# Side-chain replacements in a minibinder against a WYL domain-containing protein

The target was a WYL domain-containing protein from Betaproteobacteria.

Target sequence: MEMEEKICKAIHEKKLLGFYYQGHYRIVEPHIYGISVDDRQLLGYQVAGKSANDKILSWRRFKLSEIHYLKVRSRKFAGARQSGEPKAWERYIAIVE

Starting minibinder: QTLRERLAEFRERAEAYKDMSPDERDEFIVFFLDRLAAYARELGADSAEMDELFEEVEDVAQEKDEEEEEEEEQQ

Structure prediction before any mutation:
Amino acid sequence: MEMEEKICKAIHEKKLLGFYYQGHYRIVEPHIYGISVDDRQLLGYQVAGKSANDKILSWRRFKLSEIHYLKVRSRKFAGARQSGEPKAWERYIAIVE
Amino acid sequence: QTLRERLAEFRERAEAYKDMSPDERDEFIVFFLDRLAAYARELGADSAEMDELFEEVEDVAQEKDEEEEEEEEQQ
């Protein structure tokens, strides 16, 4: 299964993703996959990884081309978060509910 | 030390995985994979070796997550 398909599946099933990005492994709630700034990007809420304070709970954008070793984890999350940034994307391919 | 030996260390330490909360499990996996990836790069591991490494660690973590899911379904 292609990485893009795994991301969309995880968004629809509300499953966490694990992947390597810019030198660090991360666990992320996938919320929006689409096209922004002429690039394929994932908006996710990072729940683990990158160790400034042991735990990084923040919204992050991930460029698809820089995501490596992506796995759909079996653990689920609750779905869309109330505190996400509003934003306009050029194209929405998948959005978590 | 080989990547196989590091993986064996992970399997040994993962025995405590079932006693961890979900948040602790996430942090354990991230901590281990970050350190393992840095070490593998020092040894010159190629892309295929990195893929195998991440797959094996994730397979162990997935097995424990599936055990937790089964317990929830029985409630």
């Amino acid at each position: 299964m292609e990485m893009e398909e795994k991301i969309c599946k995880a968004i629809h099933e509300k499953k966490l993703l694990g992947f390597y990005y810019q030198g660090h492994y991360r666990i992320v709630e996938p919320h929006i996959y689409g096209i922004s700034v002429d690039d394929r990007q994932l908006l996710g809420y990072q729940v683990a990884g990158k160790s400034a304070n042991d735990k990084i709970l923040s919204w992050r954008r991930f460029k698809l081309s820089e995501i490596h070793y992506l796995k759909v984890r079996s653990r689920k999350f609750a779905g869309a978060r109330q505190s996400g940034e509003p934003k306009a994307w050029e194209r929405y391919i998948a959005i978590v509910e | 030390q080989t990547l196989r030996e590091r993986l064996a260390e992970f399997r040994e330490r993962a025995e405590a995985y079932k006693d961890m909360s979900p948040d602790e499990r996430d942090e354990f996996i991230v901590f281990f994979l970050d350190r393992l990836a840095a070490y593998a790069r020092e040894l010159g591991a190629d892309s295929a070796e990195m893929d195998e490494l991440f797959e094996e660690v994730e397979d162990v973590a997935q097995e424990k997550d599936e055990e937790e899911e089964e317990e929830e379904e029985q409630q």

All structures, and all gains, losses and ties in binding, were computational estimates rather than measurements.

## Round 1: p.Leu33Arg, p.Ala37Ser and p.Ala61Lys

In binder helix 2, Leu33 rested on target Tyr25 and Ala37 on target Tyr20; Ala61 in helix 3 grazed target Arg73. With these replacements included, the binder was predicted to underperform the starting sequence, which remained the working design. No reliable pose emerged, perhaps because polar side chains suited the aromatic surface poorly.

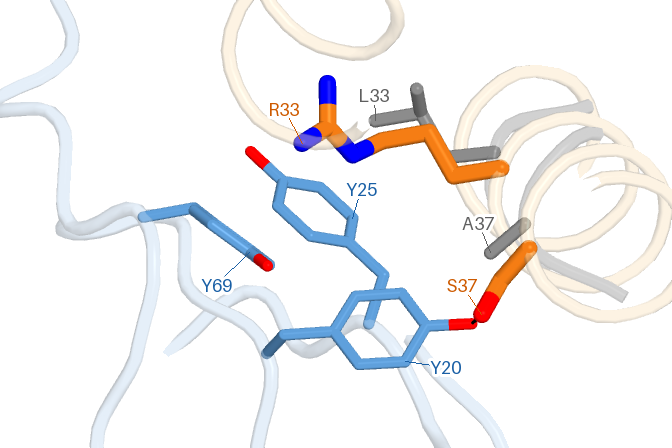
Replacements p.Leu33Arg and p.Ala37Ser (old side chains gray, new orange) with target Tyr20, Tyr25 and Tyr69 (blue). The close-ups each come from a single predicted structure, whose polar contacts are dashed; the text counts only contacts that most of the models share.

## Round 2: p.Glu55Asp, p.Glu58Phe and p.Gln62His

In binder helix 3, Glu55 paired with target Lys71, Glu58 bonded to target Tyr25 and Arg73, and Gln62 touched target Ser74. This variant roughly matched the working design in predicted binding and was set aside. Asp55 kept the salt bridge, Phe58 lay against target Tyr25, Lys71 and Arg73, and His62 hydrogen-bonded to target Ser74. The new contacts may have offset Glu58's lost bonds.

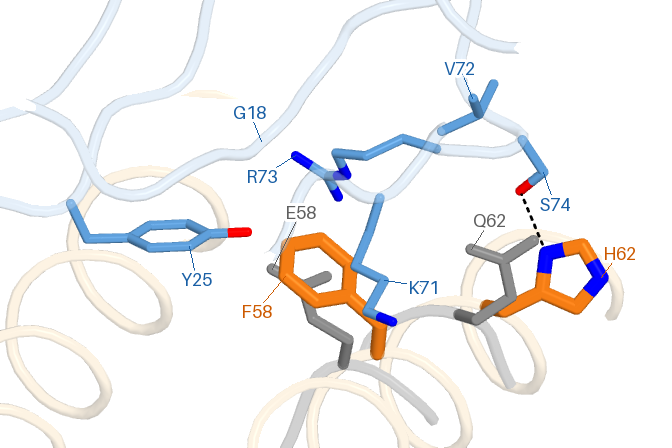
Replacements p.Glu58Phe and p.Gln62His with target Tyr25, Lys71, Arg73 and Ser74.

## Round 3: p.Glu27Lys, p.Leu33Val and p.Met50Asn

Binder Glu27 in helix 2 had no lasting partner, Leu33 met target Tyr25, and Met50 in helix 3 met target Tyr69. For this variant, modelled association was disfavored relative to the working design. It could not be placed confidently; reduced hydrophobic cover over the tyrosines was one possible cause.

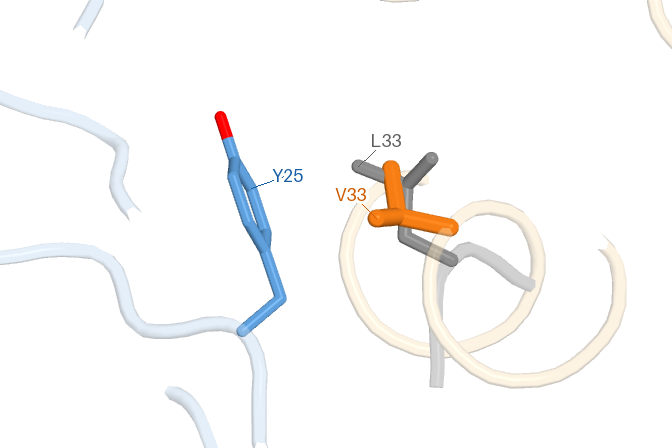
Replacement p.Leu33Val with target Tyr25.

## Round 4: p.Asp26Glu, p.Asp34Ser and p.Arg41Ala

Along binder helix 2, Asp26 formed salt bridges with target Arg73 and Arg75, Asp34 hydrogen-bonded to target His24 and the Tyr25 backbone, and Arg41 skimmed target Tyr20. With these replacements, the binder was expected to trail the working design. No dependable pose was available to explain why.

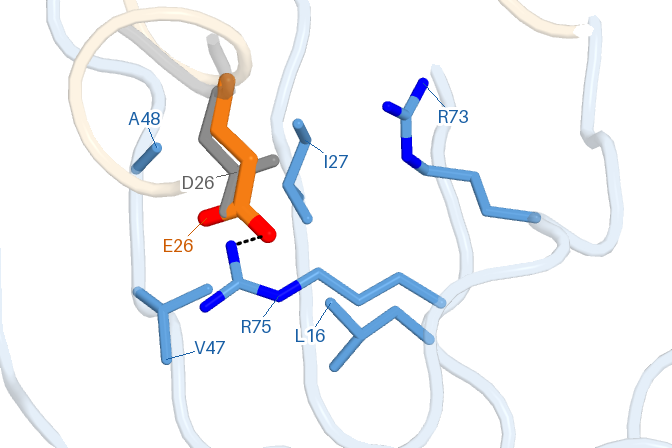
Replacement p.Asp26Glu with target Ile27, Arg73 and Arg75.

## Round 5: p.Asp34Ala, p.Ala37Ile and p.Asp65Glu

Binder Asp34 bonded to target His24 and Tyr25, Ala37 touched target Tyr20, and Asp65 in helix 3 paired with target Arg73. This variant underperformed the working design in computed binding. Its pose was uncertain, though alanine's inability to form side-chain hydrogen bonds may have contributed.

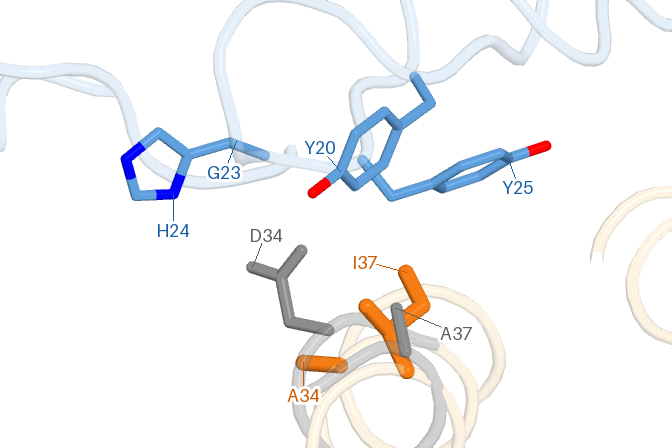
Replacements p.Asp34Ala and p.Ala37Ile with target Tyr20, His24 and Tyr25.

## Round 6: p.Asp34Glu, p.Glu55Asp and p.Glu66Thr

Binder Asp34 engaged target His24 and Tyr25; in helix 3, Glu55 paired with target Lys71 and Glu66 brushed target Ser74. Predicted association was on par with the working design, which was retained. Glu34 preserved the hydrogen bonds, Thr66 stayed marginal, and Asp55 lost the salt bridge, suggesting that this ion pair mattered little.

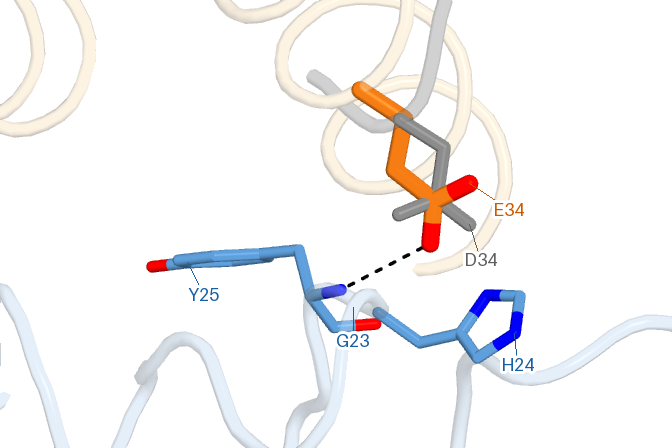
Replacement p.Asp34Glu with target His24 and Tyr25.

## Round 7: p.Glu58Gln and p.Gln62Asn

Binder Glu58 hydrogen-bonded to target Tyr25 and paired with target Arg73, while Gln62 leaned on target Ser74. With both replacements included, the binder was predicted to outbind the working design, and it took over that role.

Gln58 kept the bond to target Tyr25 and traded the salt bridge for a hydrogen bond to the target's Tyr69 backbone. The shorter Asn62 bonded to the target backbone at Val72 and Ser74. Amides can both donate and accept hydrogen bonds, which probably suited this exposed main chain.

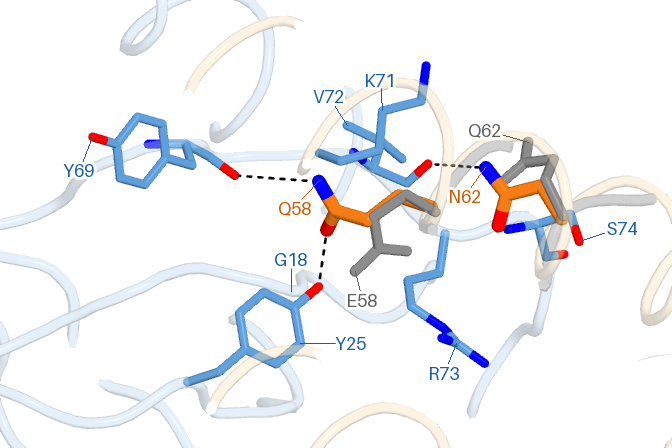
Replacements p.Glu58Gln and p.Gln62Asn with target Tyr25, Tyr69, Val72 and Ser74.

## Round 8: p.Val30Ala, p.Phe54Val and p.Val60Leu

Val30 in binder helix 2 touched target Ile27, Ala48 and Gly49. In helix 3, Phe54 met target Tyr20, Tyr25 and Tyr69, while Val60 had no regular partner. This variant outperformed the working design in predicted binding and was carried forward.

Ala30 retained target Ala48, Val54 retained target Tyr20 and Tyr69, and Leu60 stayed unengaged. Binder Ile29 reached target Ile27, and the Leu33 backbone bonded to target Tyr20, although Glu55 lost its salt bridge. Smaller side chains may have let the helices settle more closely against the target.

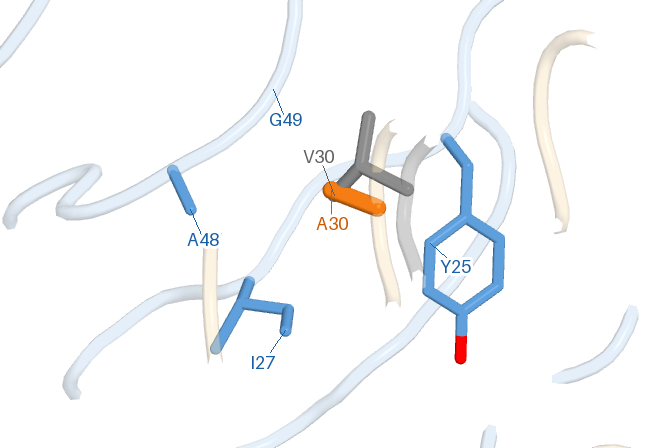
Replacement p.Val30Ala with target Ile27, Ala48 and Gly49.

## Round 9: p.Val54Ala, p.Asn62Phe and p.Asp65Glu

Binder Val54 touched target Tyr20 and Tyr69, Asn62 held the target backbone, and Asp65 engaged target Arg73 and Arg75. For this variant, computed association was disfavored relative to the working design. Ala54 lost target Tyr20, Glu65 lost target Arg75, and Phe62 lay against target Lys71 and Arg73. That packing apparently could not make up for the lost backbone bonds and other contacts.

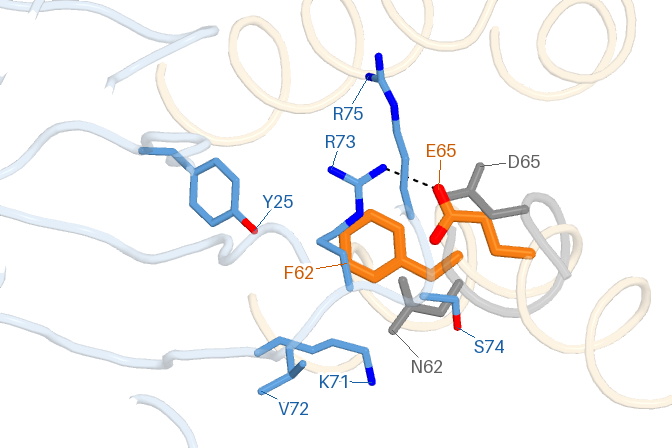
Replacements p.Asn62Phe and p.Asp65Glu with target Lys71 through Arg75.

## Round 10: p.Asp51Glu, p.Val54Ile and p.Ala61Glu

In binder helix 3, Asp51 hydrogen-bonded to target Tyr69, Val54 met target Tyr20 and Tyr69, and Ala61 grazed target Arg73. With all three enlarged, the binder was expected to underperform the working design. Glu61 gained a salt bridge to target Arg73 and Ile54 kept its partners, but Glu51 lost the hydrogen bond. Binder Ile29 and Ala30 also lost packing, suggesting that added bulk shifted helix 2.

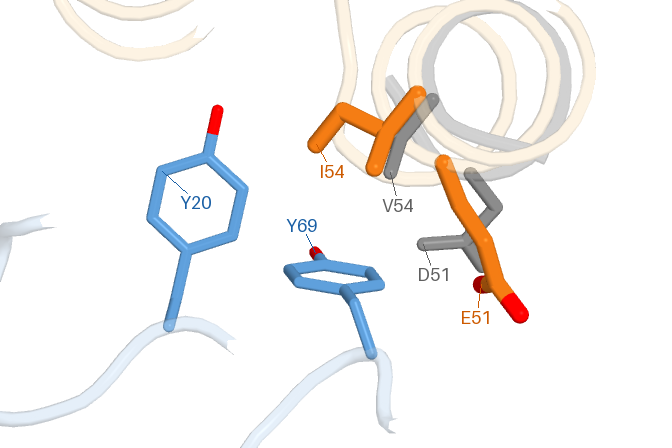
Replacements p.Val54Ile and p.Asp51Glu with target Tyr20 and Tyr69.

## Round 11: p.Asp34Ser, p.Ala37Ile and p.Met50Leu

Binder Asp34 bonded to target His24 and Tyr25, Ala37 touched target Tyr20, and Met50 skimmed target Tyr20 and Tyr69. This variant surpassed the working design in modelled binding and replaced it.

Ser34 kept only the bond to the target's Tyr25 backbone, Ile37 spanned target Tyr20 and Tyr69, and Leu50 remained peripheral. Broader hydrophobic cover of the rings plausibly helped. Ser34 and Ile37 had appeared in losing combinations in rounds 4 and 5, so their value probably depended on the surrounding sequence.

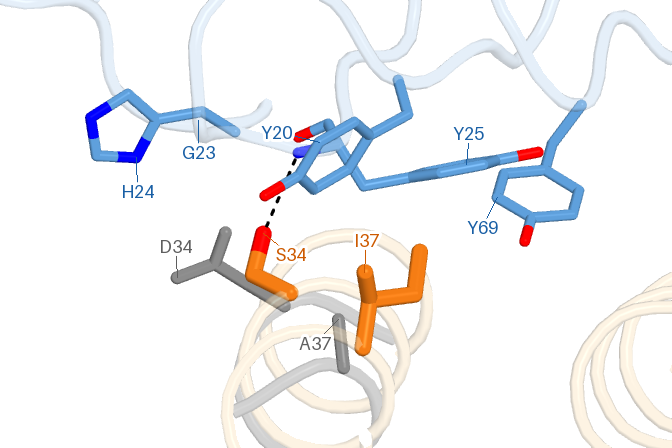
Replacements p.Asp34Ser and p.Ala37Ile with target Tyr20, His24, Tyr25 and Tyr69.

## Round 12: p.Tyr17His and p.Asp59Asn

Tyr17, in a binder loop, brushed target Arg73, and Asp59 in helix 3 formed a salt bridge with target Lys71. Predicted association was favored over the working design, and both replacements were kept. His17 made no lasting contact, while Asn59 hydrogen-bonded to target Lys71. The benefit may have been indirect: binder Glu27 bonded to the target's Gly49 backbone, Ala30 reached target Tyr25, and Asp65 met target Ser74.

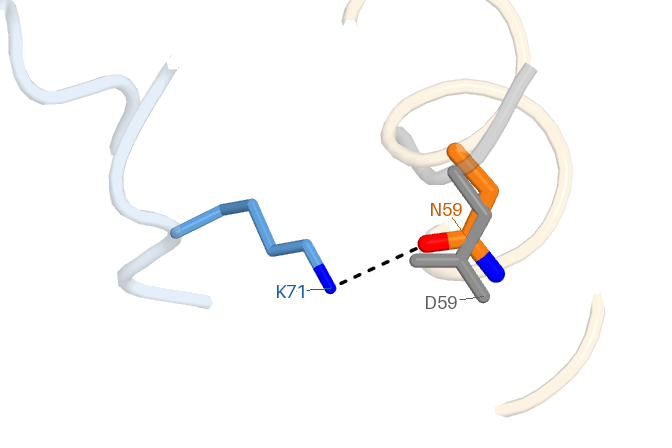
Replacement p.Asp59Asn with target Lys71.

## Round 13: p.Asp26Glu, p.Leu33Ala and p.Leu50Val

Binder Asp26 paired with target Arg73 and Arg75, Leu33 covered target Tyr25, and Leu50 now touched target Tyr69. With these replacements, the binder was predicted to fall far behind the working design. The new residues kept those partners, but binder Ala30, Arg41 and Asp51 lost interactions with target Tyr25, Tyr20 and Tyr69, respectively. A longer acid and smaller hydrophobic groups may together have unseated the binder from the tyrosines.

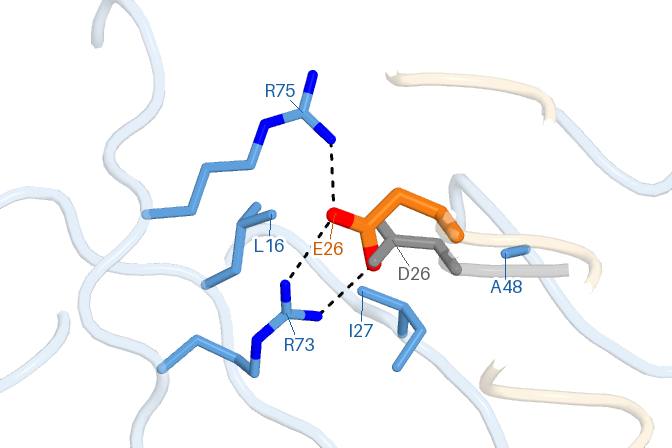
Replacement p.Asp26Glu with target Ile27, Arg73 and Arg75.

## Round 14: p.Asp51Trp, p.Gln58Glu and p.Asn62Glu

Binder Asp51 hydrogen-bonded to target Tyr69, while Gln58 and Asn62 held the target backbone. This variant underperformed the working design in computed binding. Trp51 packed without a hydrogen bond. Glu58 and Glu62 paired with target Arg73 and Lys71, respectively, but backbone bonds to target Tyr69 and Val72 vanished. Carboxylates cannot donate hydrogen bonds, which likely cost more than the salt bridges returned.

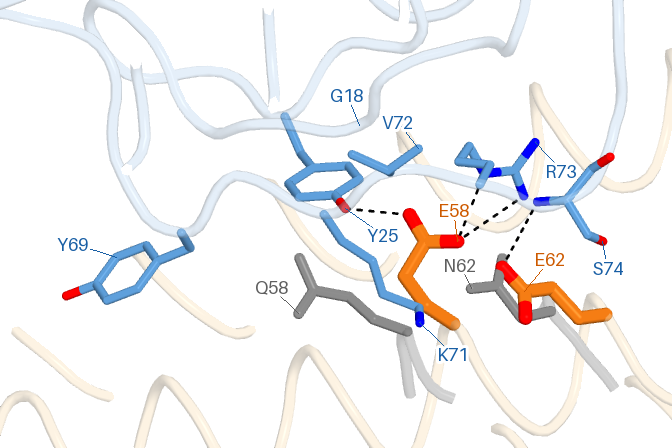
Replacements p.Gln58Glu and p.Asn62Glu with target Tyr69, Lys71, Val72 and Arg73.

## Round 15: p.Pro22Ala and p.Asp65Glu

Pro22 in binder helix 2 rested on target Arg75, and Asp65 paired with target Arg73 and Arg75. For this variant, modelled association was disfavored relative to the working design. Ala22 kept its contact and added a backbone bond, but Glu65 lost the salt bridge to target Arg75. Either that loss or the removal of proline's rigidity could have been responsible.

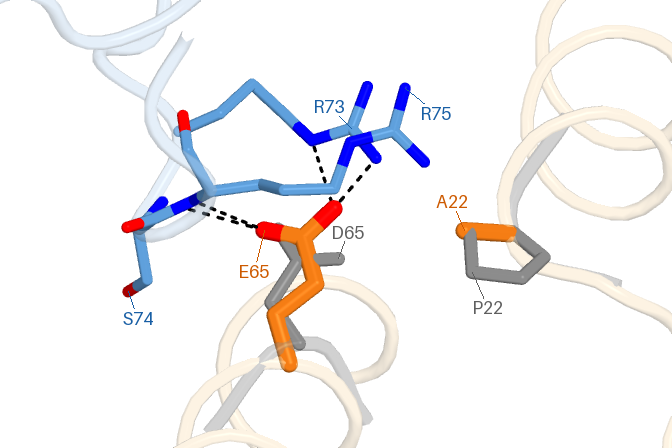
Replacements p.Asp65Glu and p.Pro22Ala with target Arg73, Ser74 and Arg75.

## Round 16: p.Asp51Lys, p.Asp65Glu and p.Glu69Thr

In binder helix 3, Asp51 bonded to target Tyr69, Asp65 engaged target Arg73 through Arg75, and Glu69 skimmed target Ser74. With these replacements, the binder was expected to trail the working design. Lys51 scarcely reached target Tyr69, Glu65 no longer formed a salt bridge with target Arg75, and Thr69 had no stable partner. The lost polar interactions were a likely cause.

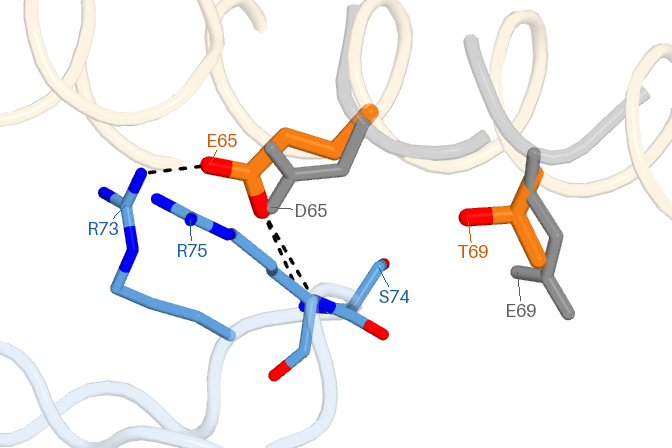
Replacements p.Asp65Glu and p.Glu69Thr with target Arg73, Ser74 and Arg75.

## Round 17: p.Glu27Gln, p.Phe31Asp and p.Arg41Lys

In binder helix 2, Glu27 touched target Ala48 and bonded to the target's Gly49 backbone, Phe31 lacked a regular partner, and Arg41 lay on target Tyr20. This variant outperformed the working design in predicted binding and was adopted. Gln27 kept the backbone bond, Asp31 remained unengaged, and Lys41 only grazed target Tyr20. These contacts did not explain the gain.

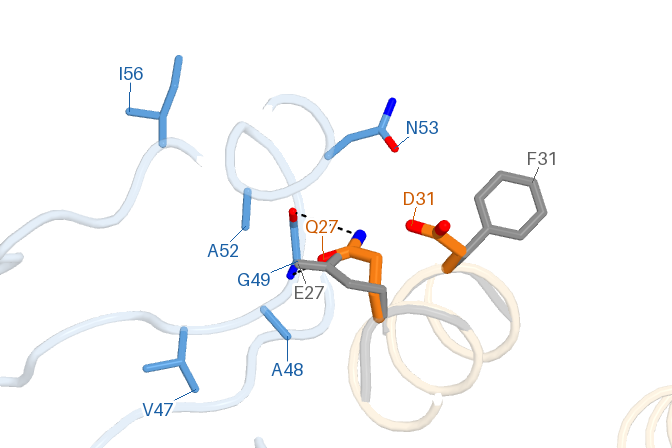
Replacements p.Glu27Gln and p.Phe31Asp with target Ala48 and Gly49.

## Round 18: p.Leu53Val and p.Asp65Glu

Leu53 in binder helix 3 had no lasting target contact, whereas Asp65 paired with target Arg73 and Arg75. Computed association was disfavored relative to the working design. Val53 stayed unengaged and Glu65 kept the salt bridges, though binder Glu66 lost its packing against target Ser74. Broken ion pairs therefore could not explain every Glu65 result; greater side-chain flexibility, or poorer internal packing by Val53, may have mattered.

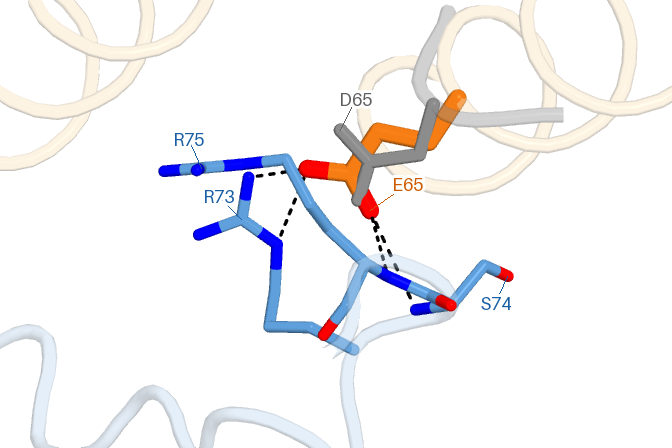
Replacement p.Asp65Glu with target Arg73, Ser74 and Arg75.

## The resulting design and what the target favored

The best design came from round 17, combined the replacements of rounds 7, 8, 11, 12 and 17, and was predicted to bind far better than the start, with a confidently modelled interface.

Final sequence: QTLRERLAEFRERAEAHKDMSPDERDQFIADFLSRLIAYAKELGADSAELDELVEEVQNLANEKDEEEEEEEEQQ

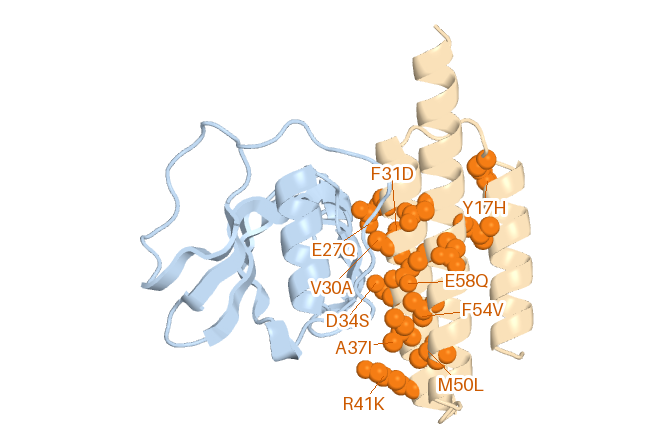
The final complex, with the target pale blue, the binder pale orange and side chains differing from the start as orange spheres.

Because replacements always came in groups, each positional preference remained an inference. Over target Tyr20, Tyr25 and Tyr69, the predictions favored aliphatic binder residues of fitted size: Leu33 and Ile37, with the smaller Ala30 and Val54. Toward the target backbone they favored neutral hydrogen-bonding groups, chiefly binder Gln58 and Asn62, supported by Gln27 and Ser34, while Asn59 engaged target Lys71. Short acids were preferred at binder Asp26 and Asp65, facing target Arg73 and Arg75, and at Asp51, facing target Tyr69.

The predictions disfavored combinations that lengthened binder Asp26 or Asp65, replaced Leu33 or Asp51, or sacrificed the backbone hydrogen bonds of Gln58 and Asn62 for extra charge or bulk.